# Substitutions in an antibody Fv against ribosomal protein uL29

The target was the archaeal large ribosomal subunit protein uL29.

Target sequence: MSLLKANEIRRMTPEERERKLKELRDELMHERGVAAMGGAPVSPGRFRSLRTEIARILTVMAEEED

Starting Fv, numbered sequentially along each chain: VH: QVQLQQSGPRLVRPSQTLSLTCAISGDSISIDFYFWSWIRQSPSRGLEWLGRTLPFVPGFNDYAVSVKSRITVNPDTSRNQFTLQLNSVTPEDTALYYCARTNGFGYSPPFHYWGQGTLVTVSS VL: QSALTQPASVSGSPGQSITISCTGTSSDIGRYNYVSWYQQHPDKAPKVLLYDVSKRPSGVSSRFSGSKSGNTASLTISGLQAEDQADYHCSSPASFRTIVFGGGTKLTVL

In silico complex, binder last:
């Protein structure tokens, strides 16, 4: 499954975008919690994917507010 | 436990640059997905949000319109801190300055962690 | 001037309920459901009491409640106690990228 694209995000409602941001942050926090309990560290690839998706959502939200 | 420790000068002359630092312990500014803000307080204006940075997404900074031409907020991830620079200060910039962190993404900004405050006086 | 309007002062007696208003515009409080309230005792940093209009953080008494109607948010303190004497501030997003505060309200417990 590929990363969310800007066009997919533009089709979301503002509420869907905020829910997705919350999901991505929760995923990051879960992965960090697993690593802290002796599990595998958050992979650099997944970290970059989370950053990219979050940045895309924030960018679309800023564009559509203006 | 997240703690925010402020430092910087308490007296600044008019036309100079006000510079303050907020050092964070108990959390990582670069890995955690939070906005880090500067807020000031004066008797005439109450609390006034000045600006913020999102170190997790480099380049994502926001500033209040009232100070946008004079303010810079920079993360320093190697030192786990972020700074305020306010250029060309006047006596109207005299205030108690706080750094703070929110849990929210844009629209949901409860400031639940605050620094101890730094009273900055701008005077000749 | 502050972007959100609060009364400068409010008073009440122990055991009473009081309400503090925070009035904005259709561009801030009227647009967003992200009002937060802060309690500030003298010489202390503000402490969050409520967020997202009515949600309480862990450790905040259920005596504090919040609501919103149109462009006005309200903080209600029931069972007023002496330690509730403090300054109270509201805040809201004014856009996706900006945040504004009210002018603050001094609560006196008589």
């Amino acid at each position: 499954m590929s990363l969310l694209k800007a066009n997919e995000i533009r089709r979301m409602t503002p509420e869907e975008r905020e829910r997705k941001l919350k999901e991505l942050r929760d995923e990051l926090m879960h992965e960090r919690g697993v690593a802290a309990m002796g599990g595998a560290p958050v992979s650099p690839g997944r970290f970059r994917s989370l950053r990219t998706e979050i940045a895309r959502i924030l960018t679309v939200m800023a564009e559509e507010e203006d | 436990q997240v703690q925010l420790q402020q430092s910087g000068p308490r007296l600044v002359r008019p036309s100079q640059t006000l510079s303050l630092t907020c050092a964070i312990s108990g959390d990582s500014i670069s890995i955690d997905f939070y906005f880090w803000s500067w807020i000031r307080q004066s008797p005439s204006r109450g609390l006034e949000w000045l600006g913020r940075t999102l170190p997790f997404v480099p380049g994502f900074n926001d500033y209040a319109v009232s100070v946008k031409s004079r303010i810079t907020v920079n993360p320093d991830t190697s030192r786990n801190q972020f700074t305020l620079q306010l250029n060309s200060v006047t006596p109207e910039d005299t205030a108690l300055y706080y750094c703070a962190r929110t849990n929210g993404f844009g629209y949901s900004p409860p400031f639940h962690y605050w620094g101890q405050g730094t009273l900055v006086t701008v005077s000749s | 001037q502050s972007a959100l309007t609060q009364p400068a002062s409010v008073s009440g007696s122990p055991g009473q309920s009081i309400t503090i208003s925070c009035t904005g515009t259709s561009s801030d409080i009227g647009r967003y459901n992200y009002v937060s309230w802060y309690q500030q005792h003298p010489d202390k940093a503000p402490k969050v009491l409520l967020y997202d209009v009515s949600k309480r953080p862990s450790g905040v008494s259920s005596r504090f409640s919040g609501s919103k109607s149109g462009n006005t948010a309200s903080l209600t303190i029931s069972g007023l106690q002496a330690e509730d004497q403090a300054d109270y501030h509201c805040s809201s997003p004014a856009s996706f990228r900006t945040i504004v505060f009210g002018g603050g309200t001094k609560l006196t417990v008589l």

All structures and binding effects described here were predicted by computation, and none was measured in a laboratory.

## Around target E65 and R32

In step 1, light-chain Y32H gave an Fv predicted to bind about as strongly as the starting design. The tyrosine in CDR-L1 had formed a hydrogen bond with target E65, which the shorter histidine hardly reached. A new contact between light-chain R97 and target A62 may have offset the loss. The starting design remained the parent, the best design so far and the basis for the next step.

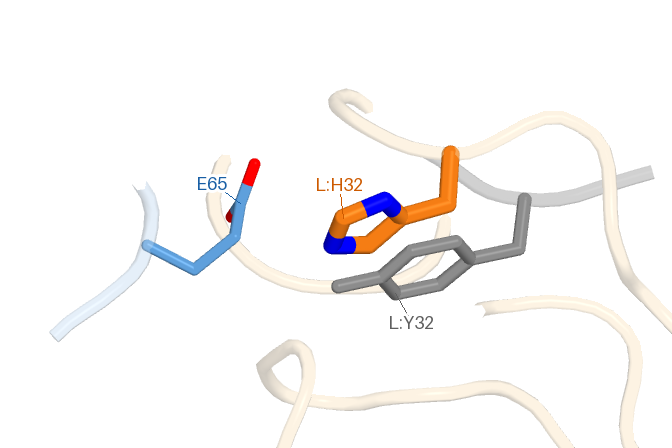
Light-chain Y32H beside target E65, with the old side chain in gray, the new one in orange and the target in blue. Dashes in these pictures mark polar contacts in a single prediction; a bond that most other predictions lack is treated as absent in the text.

In step 2, heavy-chain I31M was computed to be favorable for binding. The isoleucine in CDR-H1 had rested against target R32, whereas the methionine only grazed it. Methionine is unbranched and more flexible, which may have eased the fit of the loop, but the contacts did not explain the gain. This variant became the parent.

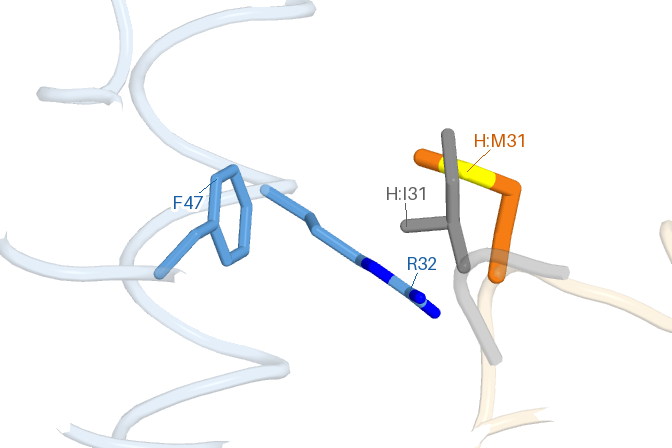
Heavy-chain I31M with target R32 and F47.

After heavy-chain D32S in step 3, predicted affinity was greatly improved. The aspartate had formed a salt bridge with target R32 in the starting design, but in the parent it lay against target M29. Serine made only glancing contact with target L28 and R32. Elsewhere, heavy-chain F35 gained packing against target L58, as did light-chain Y34 against target E18. Removing a charge from beside a nonpolar side chain may have let the wider interface settle. D32S was carried forward with I31M.

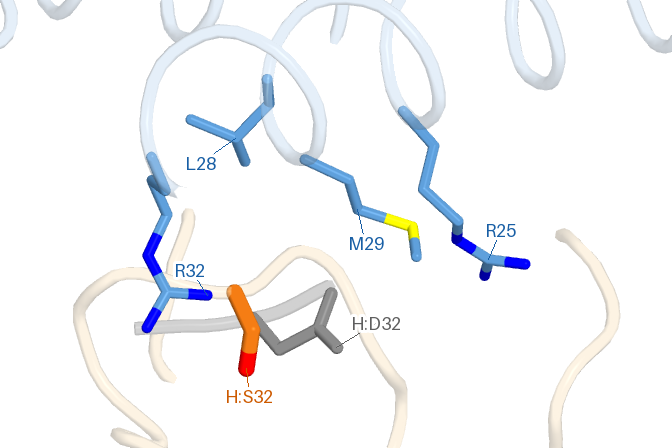
Heavy-chain D32S among target R25, L28, M29 and R32.

## The loops facing target R25 and its surroundings

Step 4 combined heavy-chain S32T, F33I and F60L with light-chain R31F, and the variant's modelled affinity appeared far lower than the parent's. In the parent, heavy-chain F33 had lain against target L21, R25 and I54, with a backbone hydrogen bond to R25. Heavy-chain F60 had covered target L58 and T59, and light-chain R31 had formed a salt bridge with target E65. The variant could not be placed reliably on the target, so its contacts were unknown and no single substitution could be blamed. The parent was kept.

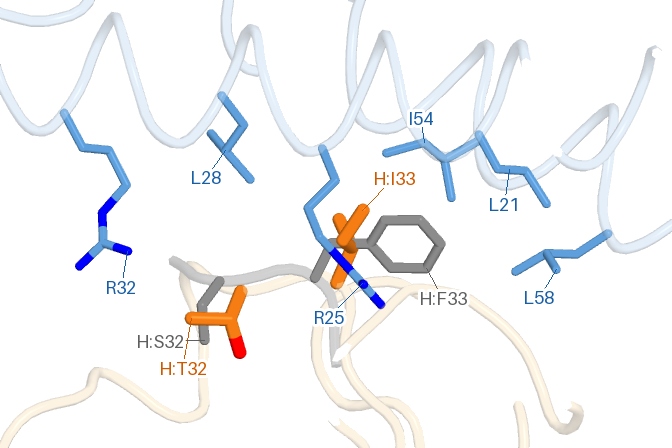
Heavy-chain F33I and S32T, laid onto the parent's pose near target L21, R25, R32 and I54.

With heavy-chain F33V, Y34I, V57W and G106I in place in step 5, the target was predicted to be engaged far worse than by the parent. V33 kept the backbone hydrogen bond to target R25 but exchanged L21 and I54 for L28 and M29, and I34 scarcely reached R25, where the tyrosine had packed. W57 extended its position's contact from target A55 to R51 and I54 as well, while I106 packed against target L58. However, the pose shifted, and the salt bridge between heavy-chain D27 and target R32 was among the contacts lost. The added bulk apparently could not compensate, and the set was discarded.

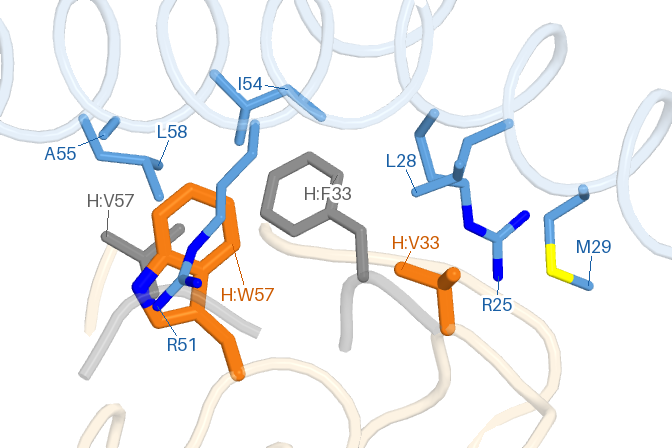
Heavy-chain F33V and V57W with target R25, L28, M29, R51, I54 and A55.

When step 6 introduced heavy-chain M31W, F35W and F105E with light-chain R31H, the Fv was expected to bind much less strongly. Heavy-chain W31 still reached target F47, but W35 left target L58, and light-chain H31 lost the salt bridge to target E65. Heavy-chain F105 had spanned target L21, K22 and R25, whereas glutamate kept only R25 and lay near the like charge of target D26. Backbone hydrogen bonds from heavy-chain F33, N103 and G104 to R25 also disappeared. Any of these changes could have contributed, and the parent stood.

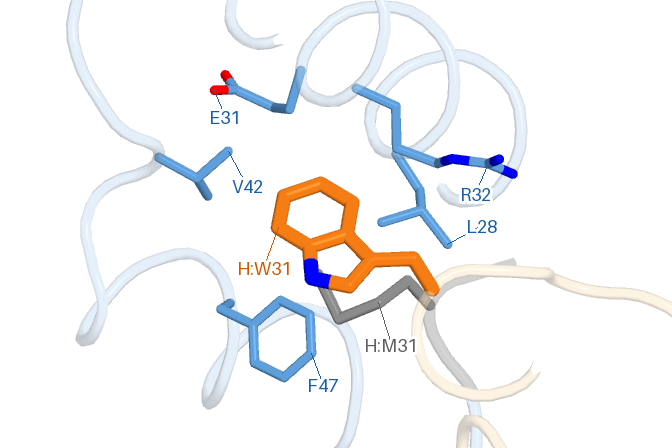
Heavy-chain M31W with target L28, E31, R32, V42 and F47.

The combination in step 7, heavy-chain M31I, S32D and G104D with light-chain T98H, was computed to be strongly unfavorable for binding. The first two substitutions restored starting residues. Heavy-chain D32 regained its salt bridge to target R32, but I31 lacked the methionine's contact with target F47 and its backbone hydrogen bond to R32. Heavy-chain D104 lost the glycine's backbone hydrogen bond to target R25, while light-chain position 98 made no lasting contact in either form. The recovered charge pair was evidently not enough, and the set was dropped.

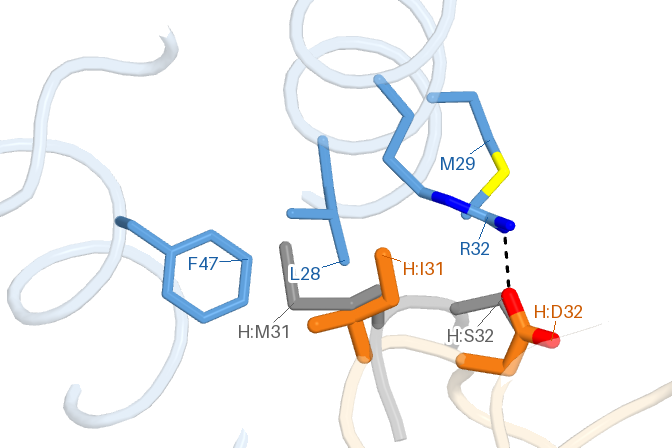
Heavy-chain M31I and S32D with target L28, M29, R32 and F47.

Step 8 brought together heavy-chain M31F, N103M and G104R and light-chain R31Q, and predicted affinity seemed to fall far below the parent's. The replaced heavy-chain residues had supplied backbone hydrogen bonds to target R32 and R25, and the light-chain arginine had paired with target E65. An arginine at position 104 might have repelled R25, but no dependable model of the complex emerged to support that inference. The parent was unchanged.

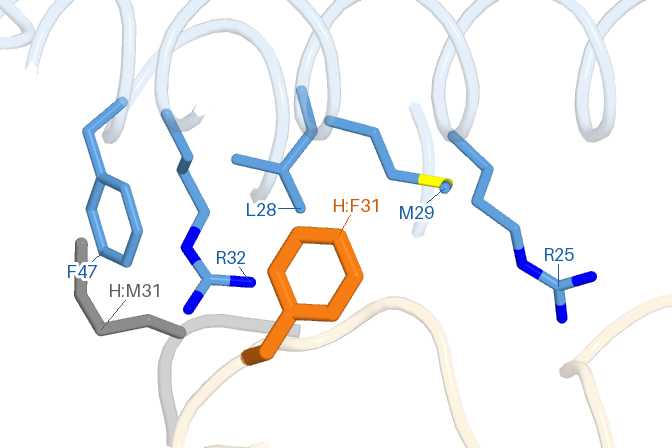
Heavy-chain M31F, laid onto the parent's pose near target L28, M29, R32 and F47.

## The surface around target I54 and L58

With heavy-chain L54Y in place in step 9, modelled engagement of the target was far worse than the parent's. The leucine in CDR-H2 had only brushed target L58, and the tyrosine packed against both I54 and L58. Yet heavy-chain F35 lost its own contact with L58, and heavy-chain F33 and G104 lost their backbone hydrogen bonds to target R25. The larger ring probably gained its contacts by displacing neighboring loops. Leucine was retained.

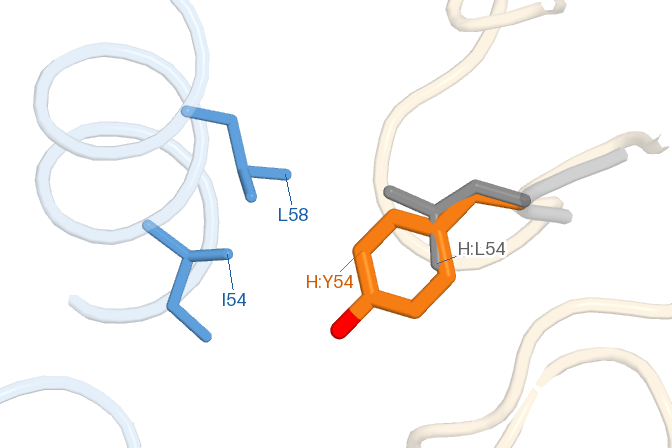
Heavy-chain L54Y with target I54 and L58.

In step 10, light-chain F96R gave an Fv predicted to bind much less strongly. The phenylalanine in CDR-L3 had lain along target L58, M61, A62 and E65, a largely nonpolar stripe of helix. Arginine kept M61 and E65, with a backbone hydrogen bond to the latter, but gave up L58 and A62. Heavy-chain F33 and F35 lost contacts too. A charged side chain seemed a poor replacement for the ring on this surface, and F96 stayed.

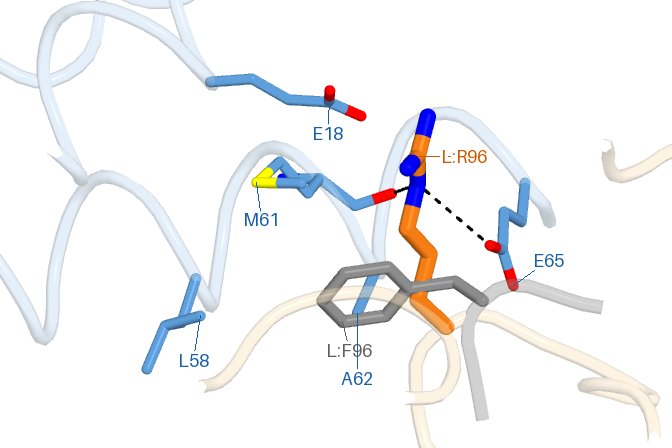
Light-chain F96R with target L58, M61, A62 and E65.

Heavy-chain F33D, in step 11, was computed to be highly unfavorable for binding. The phenylalanine had linked target L21 and R25 in one helical stretch to I54 in another. Aspartate formed a salt bridge with R25 and touched L28, but reached neither L21 nor I54. Heavy-chain M31, Y34 and F35 also lost packing, suggesting that the ring helped to seat the whole loop. The substitution was rejected.

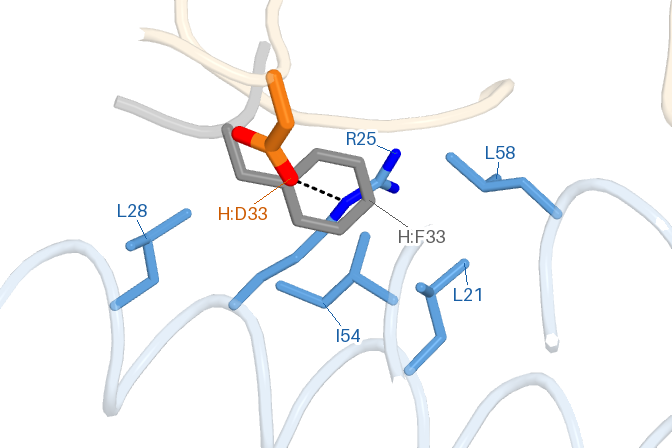
Heavy-chain F33D with target L21, R25, L28 and I54.

After heavy-chain F33V in step 12, predicted affinity was sharply reduced. Valine lay against target R25, L28 and M29, without the ring's contacts to L21 and I54. Heavy-chain Y34 and F35 again lost packing, and heavy-chain N103 lost its backbone hydrogen bond to R25. Since valine is also nonpolar, the position appeared to need size and reach as well as hydrophobicity. The parent kept F33.

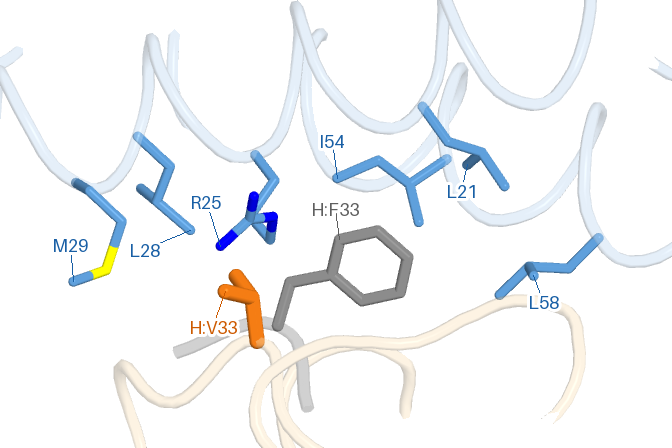
Heavy-chain F33V with target L21, R25, L28, M29 and I54.

## Target L28 and its neighbors

Step 13 combined heavy-chain S28R, F56L and P110D with light-chain S95G, and the variant's computed affinity appeared higher than the parent's. Heavy-chain F56 had contacted target L28, F47, L50, R51 and I54, with a backbone hydrogen bond to R51, whereas leucine kept only L28 and F47. Both before and after, heavy-chain position 28 merely skimmed target R32, light-chain position 95 skimmed target E65, and heavy-chain position 110 had no stable contact. The contacts did not account for the gain, nor could one substitution be credited. All four entered the new parent.

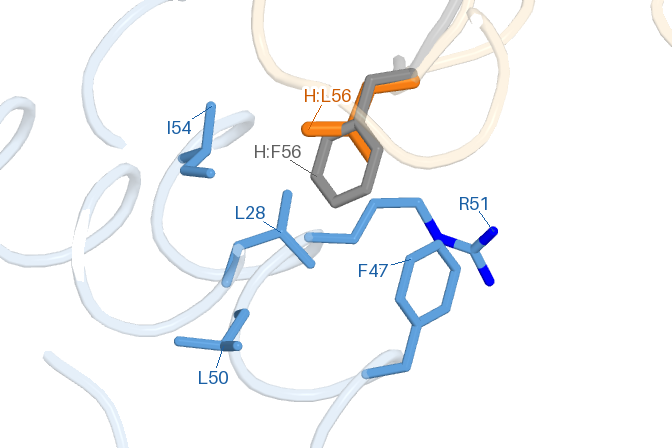
Heavy-chain F56L with target L28, F47, L50, R51 and I54.

With heavy-chain L56E in place in step 14, the target was predicted to be engaged far worse than by this parent. Glutamate gave up the leucine's packing against target L28 and F47 and only grazed R51. CDR-H1 gained some contacts, including a hydrogen bond from heavy-chain S32 to target R32, but heavy-chain M31 lost target F47 and heavy-chain F33 lost target L21. The nonpolar patch probably could not repay the cost of stripping water from a carboxylate. L56 was kept.

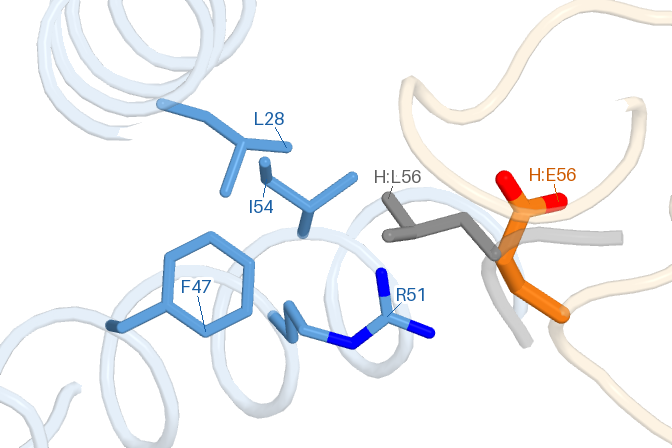
Heavy-chain L56E with target L28, F47, R51 and I54.

When step 15 applied heavy-chain F33D to the newer parent, the Fv was again expected to bind much less strongly. Here the ring had contacted target L21, R25, I54 and L58, while aspartate engaged only R25, through packing and a salt bridge. Heavy-chain M31 and L56 picked up contacts with target R51, but heavy-chain D27 lost its salt bridge to target R32 and heavy-chain F35 left L58. In both backgrounds, a charge pair seemed unable to replace the ring's broad packing, and the parent was retained.

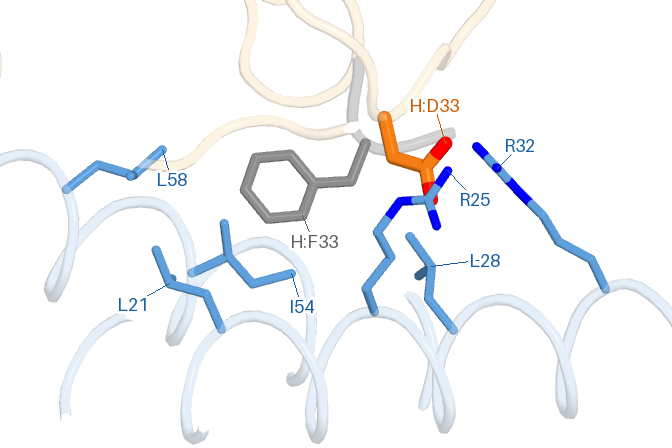
Heavy-chain F33D with target L21, R25, R32, I54 and L58.

## The interface as a whole

The best design was the variant from step 13, predicted to bind far better than the starting Fv. It carried heavy-chain S28R, I31M, D32S, F56L and P110D, together with light-chain S95G.

Its sequence: VH: QVQLQQSGPRLVRPSQTLSLTCAISGDRISMSFYFWSWIRQSPSRGLEWLGRTLPLVPGFNDYAVSVKSRITVNPDTSRNQFTLQLNSVTPEDTALYYCARTNGFGYSPDFHYWGQGTLVTVSS VL: QSALTQPASVSGSPGQSITISCTGTSSDIGRYNYVSWYQQHPDKAPKVLLYDVSKRPSGVSSRFSGSKSGNTASLTISGLQAEDQADYHCSSPAGFRTIVFGGGTKLTVL

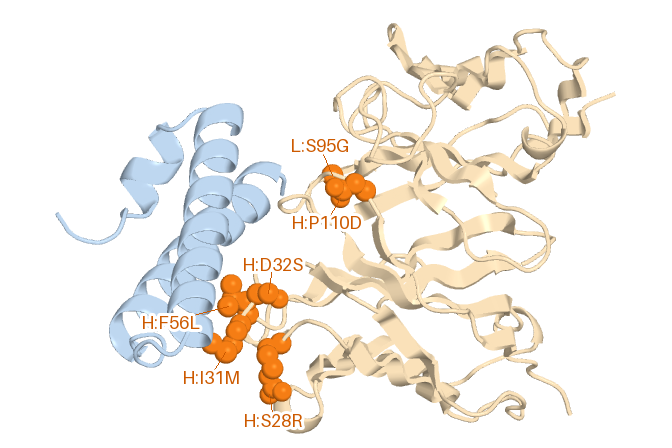
The whole final complex, with the target in pale blue, the Fv in pale orange and side chains that differ from the start as orange spheres.

The predictions favored nonpolar side chains laid across the target's helices. Single substitutions gave the clearest support to phenylalanine at heavy-chain 33, spanning target L21, R25, I54 and L58, and at light-chain 96, along target L58, M61 and A62. They also favored a hydrophobic residue at heavy-chain 56 against target L28 and F47, where leucine sufficed. Methionine was preferred to isoleucine at heavy-chain 31, and small, neutral serine to aspartate at heavy-chain 32.

Polar contacts, less directly tested, completed the favored interface. Target R25 formed backbone hydrogen bonds with heavy-chain F33, N103 and G104, target R32 paired with heavy-chain D27, and target E65 paired with light-chain R31. Nearby, light-chain 32 tolerated histidine in place of tyrosine.

The predictions disfavored acidic residues at heavy-chain 33 and 56, arginine at light-chain 96, a small side chain at heavy-chain 33 and a bulky tyrosine at heavy-chain 54. A new salt bridge or extra local packing did not improve predicted binding when it came with lost contacts around target R25 and L58.